Interviewer: The target is a glutathione S-transferase domain protein from an unclassified Mesorhizobium: MPILVGPGWSLWEADAIACRLSRDVRSDFWRSGNDEPDMIRWISWGKERFAFACDMVHFERGTKQRYGLGPIDQALVEEGLRQFHKAAVVLEPELAAREWLVGNSISYADFRMATFLPFNDVAGLPLDDYPSIRRWYGRLEAIDAWRDPFHGLEAPPLPPVKIEA

The starting design is an 83-residue minibinder: NDDDEVLTFIFSDNVRMKVTISDDDDGNVVLRLHLTYDADDEDFLLSRFSIAWVFMLLKLIGGGDDDDDNFHVDLNVEDDDDD

Here is the predicted structure of the unmutated complex.
């Protein structure tokens, strides 16, 4: 993850950077008050569980091929999928009861939980097994910034994953 | 609060993004991003996920709408091998 630098200071860790930037632009994307502990719990749990499992599968099935980092380790894919299901069993009922993890709109908790899901075309995490998680992610996919962060820019394209026939 | 705040994301030695946070005439927050990278540098491609993460974050913090005039991005490629 990057380092954020200002006059006389530096800051690293994704969540700290998000907190600082949300405050700097006077956004409630990083929740405050009574909602902040709930957001922190989802960030903390998601980083160690749901998002971690998503990343584990995505690294093997996507990142390795995109960057030539070696063959897929199928045992790690299977372990990532096991961890995904364990986390999804916890997350699913929460998202059955609410549209967003914290409050009535998207927050950093949703953003952080879903960090690796944009790559699910190659990772193949079974979101369809969890209807509430699938609906929740569908709400994120409806956001243009989420779907296409480089829209209108001439950024280098994401290295491809070869899908063999 | 200053008229402009300038921060820098450092992704690698060769990939940096300057973020300028300012207010427009109506008091709305305006974000201006200036990404500098070497187009032939593998470091950009290895940082691509982190750069996308920062772009998505800043767009969502700024209101979640790509059509918002309060979000401006300049992509500047450093030219080590200019033809």
């Amino acid at each position: 993850m990057p380092i954020l630098v200002g006059p006389g200071w530096s800051l690293w860790e994704a969540d700290a950077i998000a907190c600082r930037l949300s405050r700097d632009v006077r956004s409630d994307f990083w929740r405050s008050g009574n909602d902040e502990p709930d957001m922190i719990r989802w960030i903390s749990w998601g980083k160690e569980r749901f998002a971690f499992a998503c990343d584990m599968v995505h690294f093997e099935r996507g990142t390795k091929q995109r960057y030539g980092l070696g063959p897929i380790d199928q045992a790690l894919v299977e372990e990532g999928l096991r961890q995904f299901h364990k986390a999804a069993v916890v997350l699913e009922p929460e998202l059955a009861a609410r549209e967003w993890l914290v409050g009535n709109s998207i927050s950093y908790a949703d953003f952080r939980m879903a960090t690796f899901l944009p790559f699910n075309d190659v990772a193949g995490l079974p979101l369809d097994d969890y209807p509430s998680i699938r609906r929740w992610y569908g709400r994120l996919e409806a956001i243009d910034a989420w779907r296409d962060p480089f829209h209108g820019l001439e950024a280098p394209p994401l290295p491809p994953v070869k899908i063999e026939a | 609060n200053d008229d402009d705040e300038v921060l820098t994301f450092i992704f690698s030695d060769n990939v940096r993004m300057k973020v300028t946070i300012s207010d427009d005439d109506d008091g709305n927050v305006v974000l201006r991003l200036h990404l500098t990278y070497d187009a032939d540098d593998e470091d950009f491609l290895l940082s691509r996920f982190s750069i996308a993460w920062v772009f998505m974050l800043l767009k969502l913090i700024g209101g979640g709408d790509d059509d918002d005039d309060n979000f401006h991005v300049d992509l500047n490629v450093e030219d080590d091998d200019d033809d």

Where do they meet?

Designer: The binder's first strand pairs with the target's strand at I3 and V5. Its helix lies across a largely hydrophobic target surface, from L21 and F29 past F111 to F150 and a proline-rich loop. Nothing here is measured in a lab: both structures and outcomes come from a prediction model. Each variant is compared with the template, the best design so far.

Interviewer: What about R to H at position 48, with I to F at position 61?

Designer: That is predicted to be neutral. Histidine keeps the target's F150 and L158, but loses P157 and the hydrogen bond to P156's backbone. Phenylalanine covers the same patch as isoleucine, without the hydrogen bond to the target's S27. Neither bond appears essential.

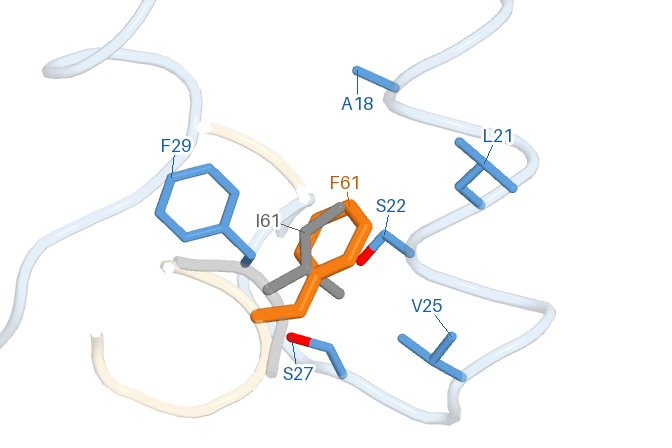
I to F at position 61 near the target's L21, V25 and F29, with the old side chain gray, the new one orange and the target blue. In every panel, a dashed line is a polar contact in that particular model; the text follows the consensus of the predictions, so the two can differ.

Interviewer: And F to Y at position 9, with L to V at position 58?

Designer: The ranking hardly moves. Tyrosine stays against the target's P2, L4 and I17 but leaves L21, and valine gives up a marginal contact with that same leucine. These contacts seem dispensable.

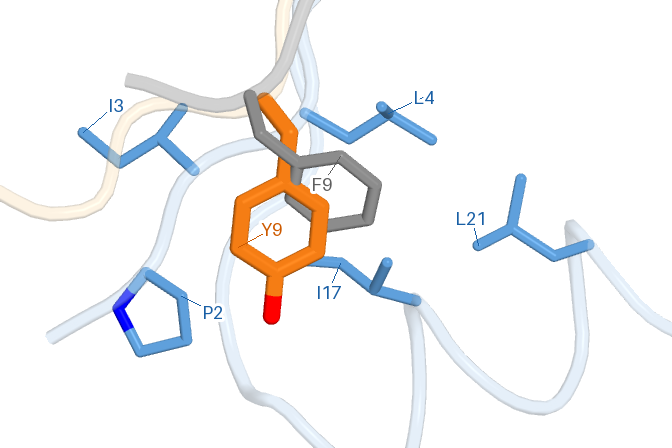
F to Y at position 9, with the target's P2, L4, I17 and L21.

Interviewer: Take I to N at position 51 and K to V at position 59.

Designer: This variant is far less likely to bind, by the model. The contacts don't explain it: position 51 still meets the target's F150, and position 59 its A145. Polar asparagine may suit the aromatic ring poorly, or valine may weaken the helix.

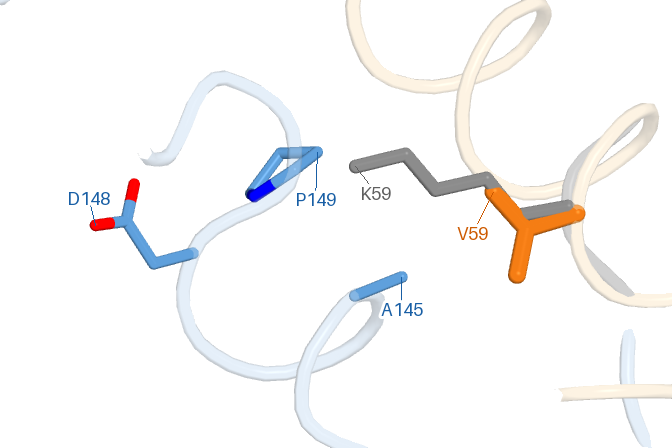
K to V at position 59, with the target's A145, D148 and P149.

Interviewer: What happens with L to Y at position 7 and S to E at position 50?

Designer: The predicted effect is neutral. Tyrosine keeps the target's L4 and W9, reaches L21 and hydrogen-bonds to D24. Glutamate turns a faint touch on the target's M1 and P2 into packing and a hydrogen bond. Extra contacts need not improve a design.

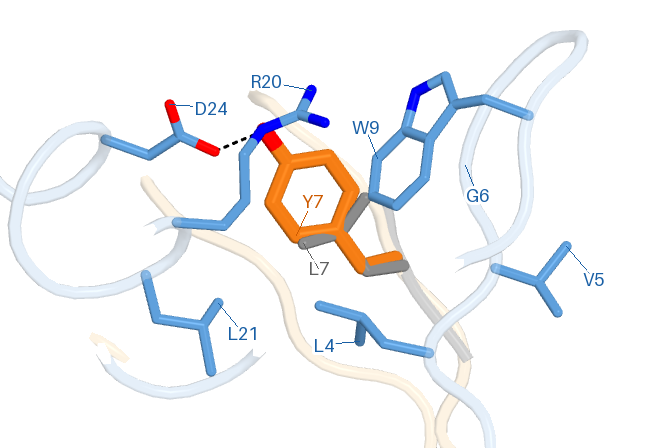
L to Y at position 7, with the target's L4, W9, L21 and D24.

Interviewer: How about L to V at position 45, plus L to I at position 60?

Designer: It ranks about level with the template. Valine keeps the backbone hydrogen bond to the target's Y67 and trades P156 for P159. Isoleucine loses the target's I106 and I143 but holds F29 and F111, perhaps enough to keep that patch covered.

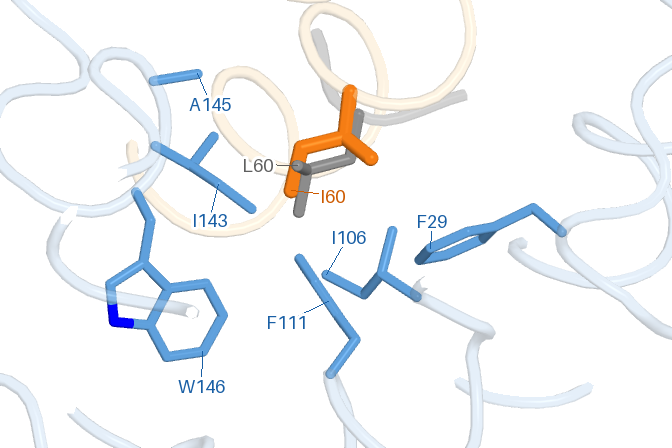
L to I at position 60, with the target's F29, I106, F111 and I143.

Interviewer: K to I at position 59, and D to N at position 66?

Designer: Predicted binding is essentially unchanged. Isoleucine loosens the contact with the target's A145, which the previously uninvolved position 66 now grazes. Since a branched replacement for lysine is tolerated here, the earlier large drop more plausibly comes from position 51.

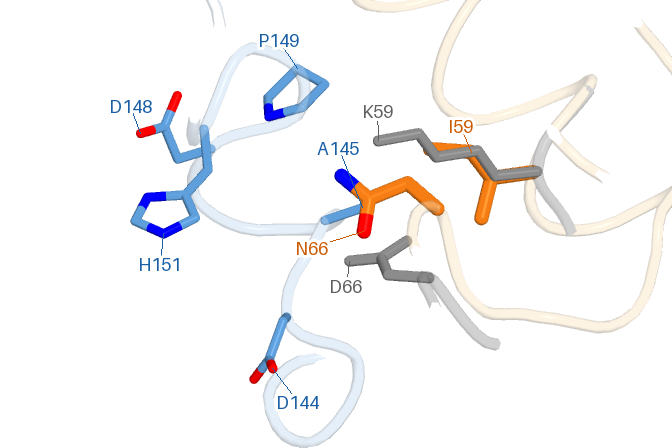
K to I at position 59 and D to N at position 66, near the target's D144 and A145.

Interviewer: What of L to A at position 7, with M to Y at position 56?

Designer: The pair is predicted to be deleterious. Alanine still reaches the target's L4 and W9. Tyrosine keeps methionine's partners, adding the target's P118, A145 and a hydrogen bond to W146's backbone. But the binder's F49 leaves the target's T115 and F116, so the rigid ring may disturb the helix's fit.

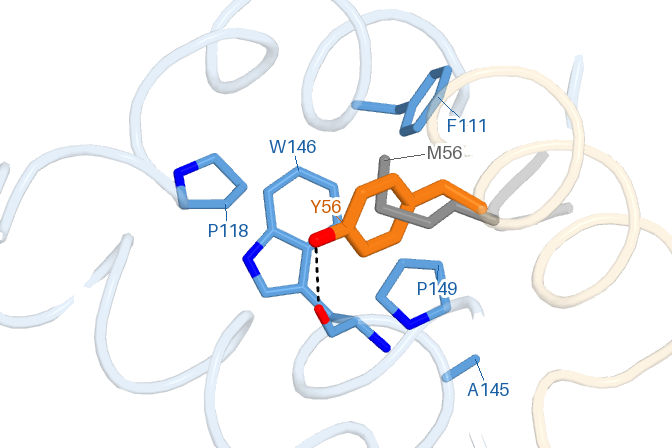
M to Y at position 56, with the target's F111, P118, W146 and P149.

Interviewer: And L to K at position 46, with F to L at position 55?

Designer: This is predicted to boost binding, and it becomes the template. Lysine only brushes the target's Y67, where leucine packed. At position 55, leucine keeps the target's P149 and F150 but releases L153. Lost contacts don't explain a gain, though lysine may suit a partly exposed spot, or leucine may fit more easily.

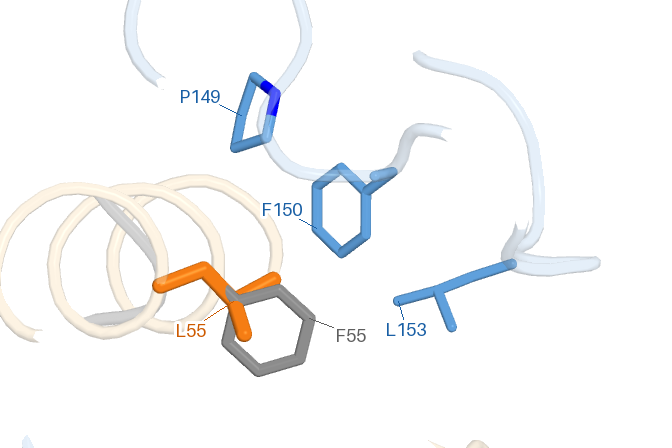
F to L at position 55, with the target's P149, F150 and L153.

Interviewer: What about F to V at position 9 and G to V at position 62?

Designer: It ranks higher, so both mutations join the template. Position 9 goes from packing against the target's P2, L4, I17 and L21 to skimming its strand. Position 62 gains a light touch on the target's V25, and the binder's E5 and I21 now lie against the target's D24. Valine favors strands and is less flexible than glycine, so either mutation could help.

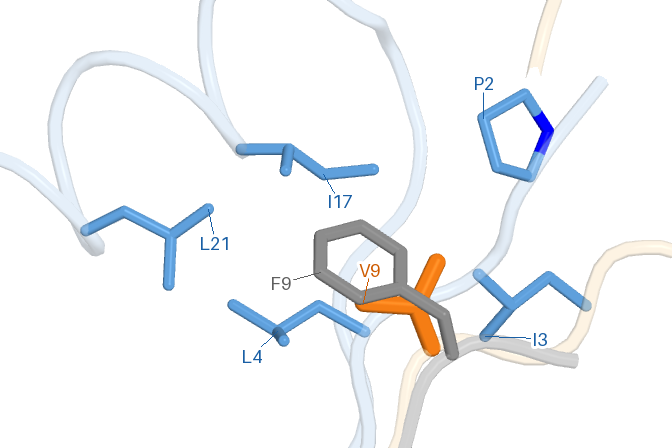
F to V at position 9, with the target's P2, I3, L4, I17 and L21.

Interviewer: Consider T to I at position 8, with I to D at position 51.

Designer: That is predicted to diminish binding sharply. Position 8 keeps its backbone pairing with the target's V5. Aspartate, however, loses the target's F150, as does the binder's F44. Both polar replacements at position 51 accompany large drops, suggesting a need for a hydrophobic side chain, though neither comes alone.

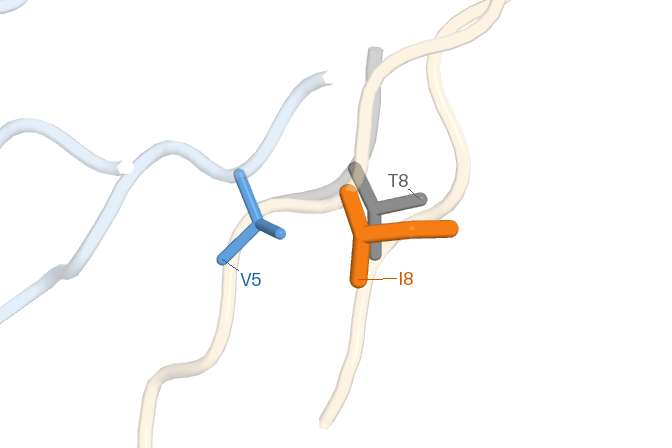
T to I at position 8, with the target's V5.

Interviewer: F to L at position 44, and F to R at position 49?

Designer: The variant ranks lower. Leucine keeps the target's P156 but loses F150 and A155. Arginine leaves the target's T115 and F116, retains F119, reaches L158 and hydrogen-bonds to H58 and T63. Those bonds apparently don't repay the lost aromatic packing.

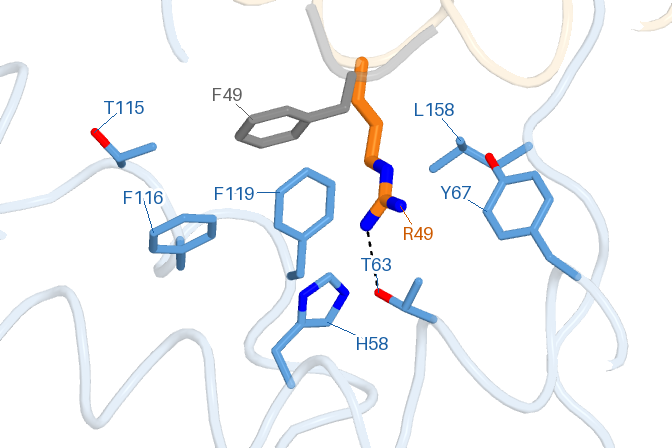
F to R at position 49, with the target's H58, T63, F116 and F119.

Interviewer: What does L to W at position 60 do, alongside I to Y at position 61?

Designer: Binding is less likely, by the model. Both rings keep the old hydrophobic partners, including the target's F29, and tyrosine swaps a hydrogen bond to the target's S27 for one to A18's backbone. The contacts offer little explanation. Phenylalanine at position 61 is tolerated earlier, so two large neighbors may simply crowd the site.

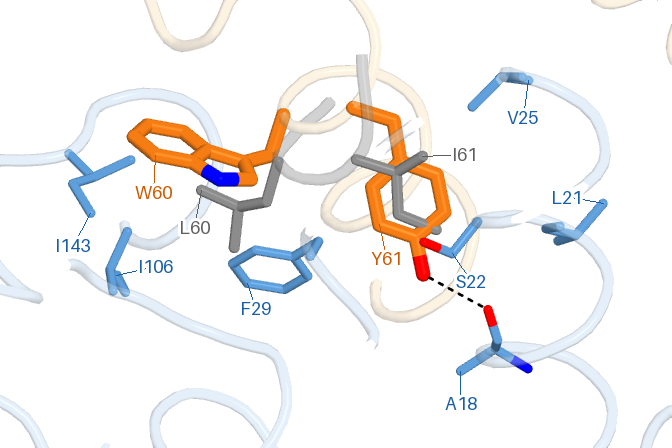
L to W at position 60 and I to Y at position 61, with the target's A18, L21, F29 and I106.

Interviewer: And R to I at position 48, with L to V at position 55?

Designer: They are predicted to diminish binding. Isoleucine keeps the target's L158 and gains P159, but loses F150, P157 and the hydrogen bond to P156. Valine retains the target's P149 and F150. The tolerated histidine at position 48 keeps F150, so that contact may matter, although both new residues also favor helices less.

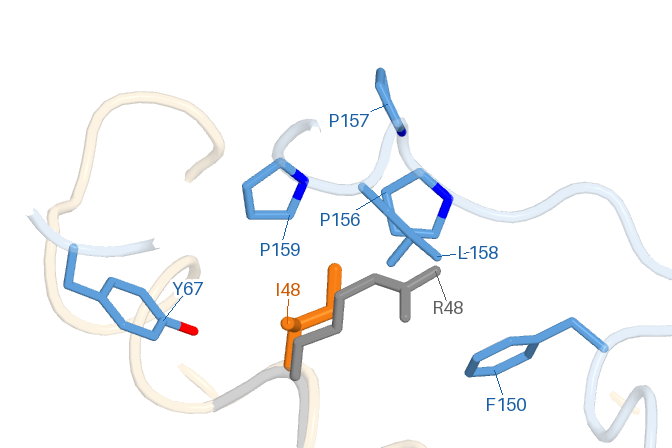
R to I at position 48, with the target's F150 and P156 through P159.

Interviewer: How does L to E at position 31 fare with M to Y at position 56?

Designer: It ranks below the template. Glutamate nearly loses leucine's contact with the target's V25. Tyrosine again hydrogen-bonds to the target's W146, while the binder's A52 loses the target's P149. Both variants with this tyrosine decline, hinting at a poor fit, though the new charge may contribute.

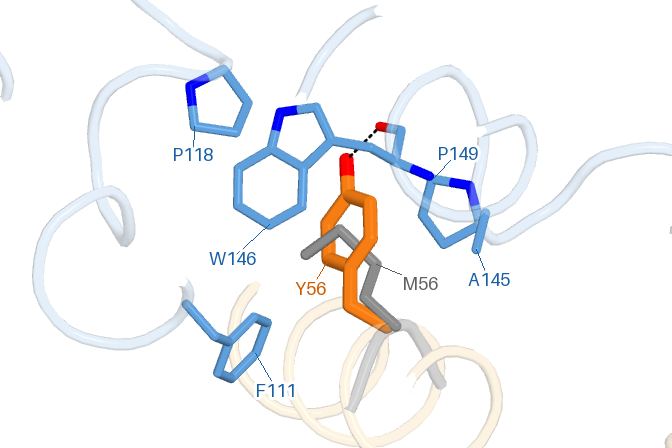
M to Y at position 56, with the target's F111, W146 and P149.

Interviewer: And L to D at position 31, with M to A at position 56?

Designer: That is predicted to be strongly deleterious. Aspartate loses the target's V25 altogether. Alanine keeps the target's F111 and P149 but cannot reach W146, probably leaving a gap. Either loss could be responsible.

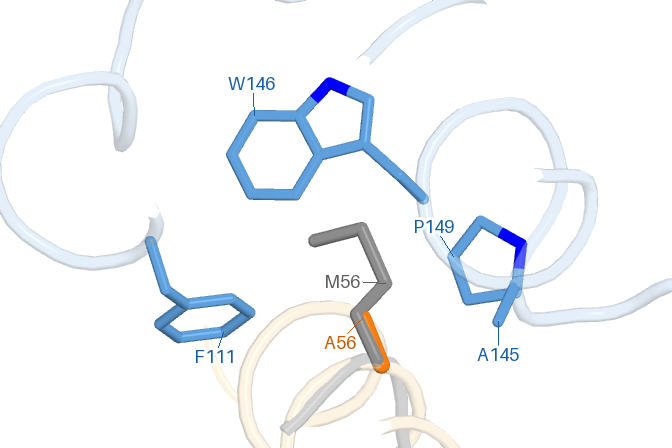
M to A at position 56, with the target's F111, W146 and P149.

Interviewer: Which design comes out best?

Designer: The one with F to V at position 9, L to K at position 46, F to L at position 55 and G to V at position 62. It ranks above the start, with a confidently predicted interface: NDDDEVLTVIFSDNVRMKVTISDDDDGNVVLRLHLTYDADDEDFLKSRFSIAWVLMLLKLIVGGDDDDDNFHVDLNVEDDDDD

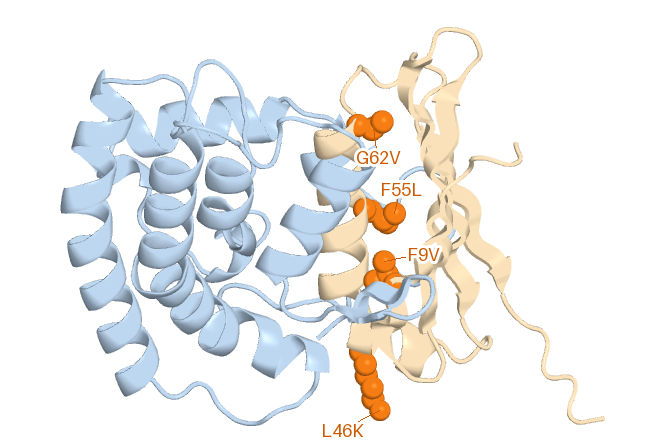
The final complex, with the target pale blue, the binder pale orange and the side chains that differ from the start as orange spheres.

Interviewer: So what does this target want from a binder?

Designer: The predictions favor a strand paired through the backbone at positions 8 and 10, and a helix with a hydrophobic face. That means aromatics at positions 44 and 49, a nonpolar position 51 against the target's F150, and arginine or histidine at position 48. Flexible methionine suits position 56, with moderately sized hydrophobics at positions 55 and 60, and leucine at position 31 against the target's V25. The binder's W53 and L57, never varied, also pack against the target's F111. Positions 9 and 46 can do with less contact.

Because mutations come in pairs, individual preferences are inferences. Still, the predictions argue against polar residues at position 51, acids at position 31, tyrosine or alanine at position 56, large rings at both 60 and 61, and trading hydrophobic packing for hydrogen bonds.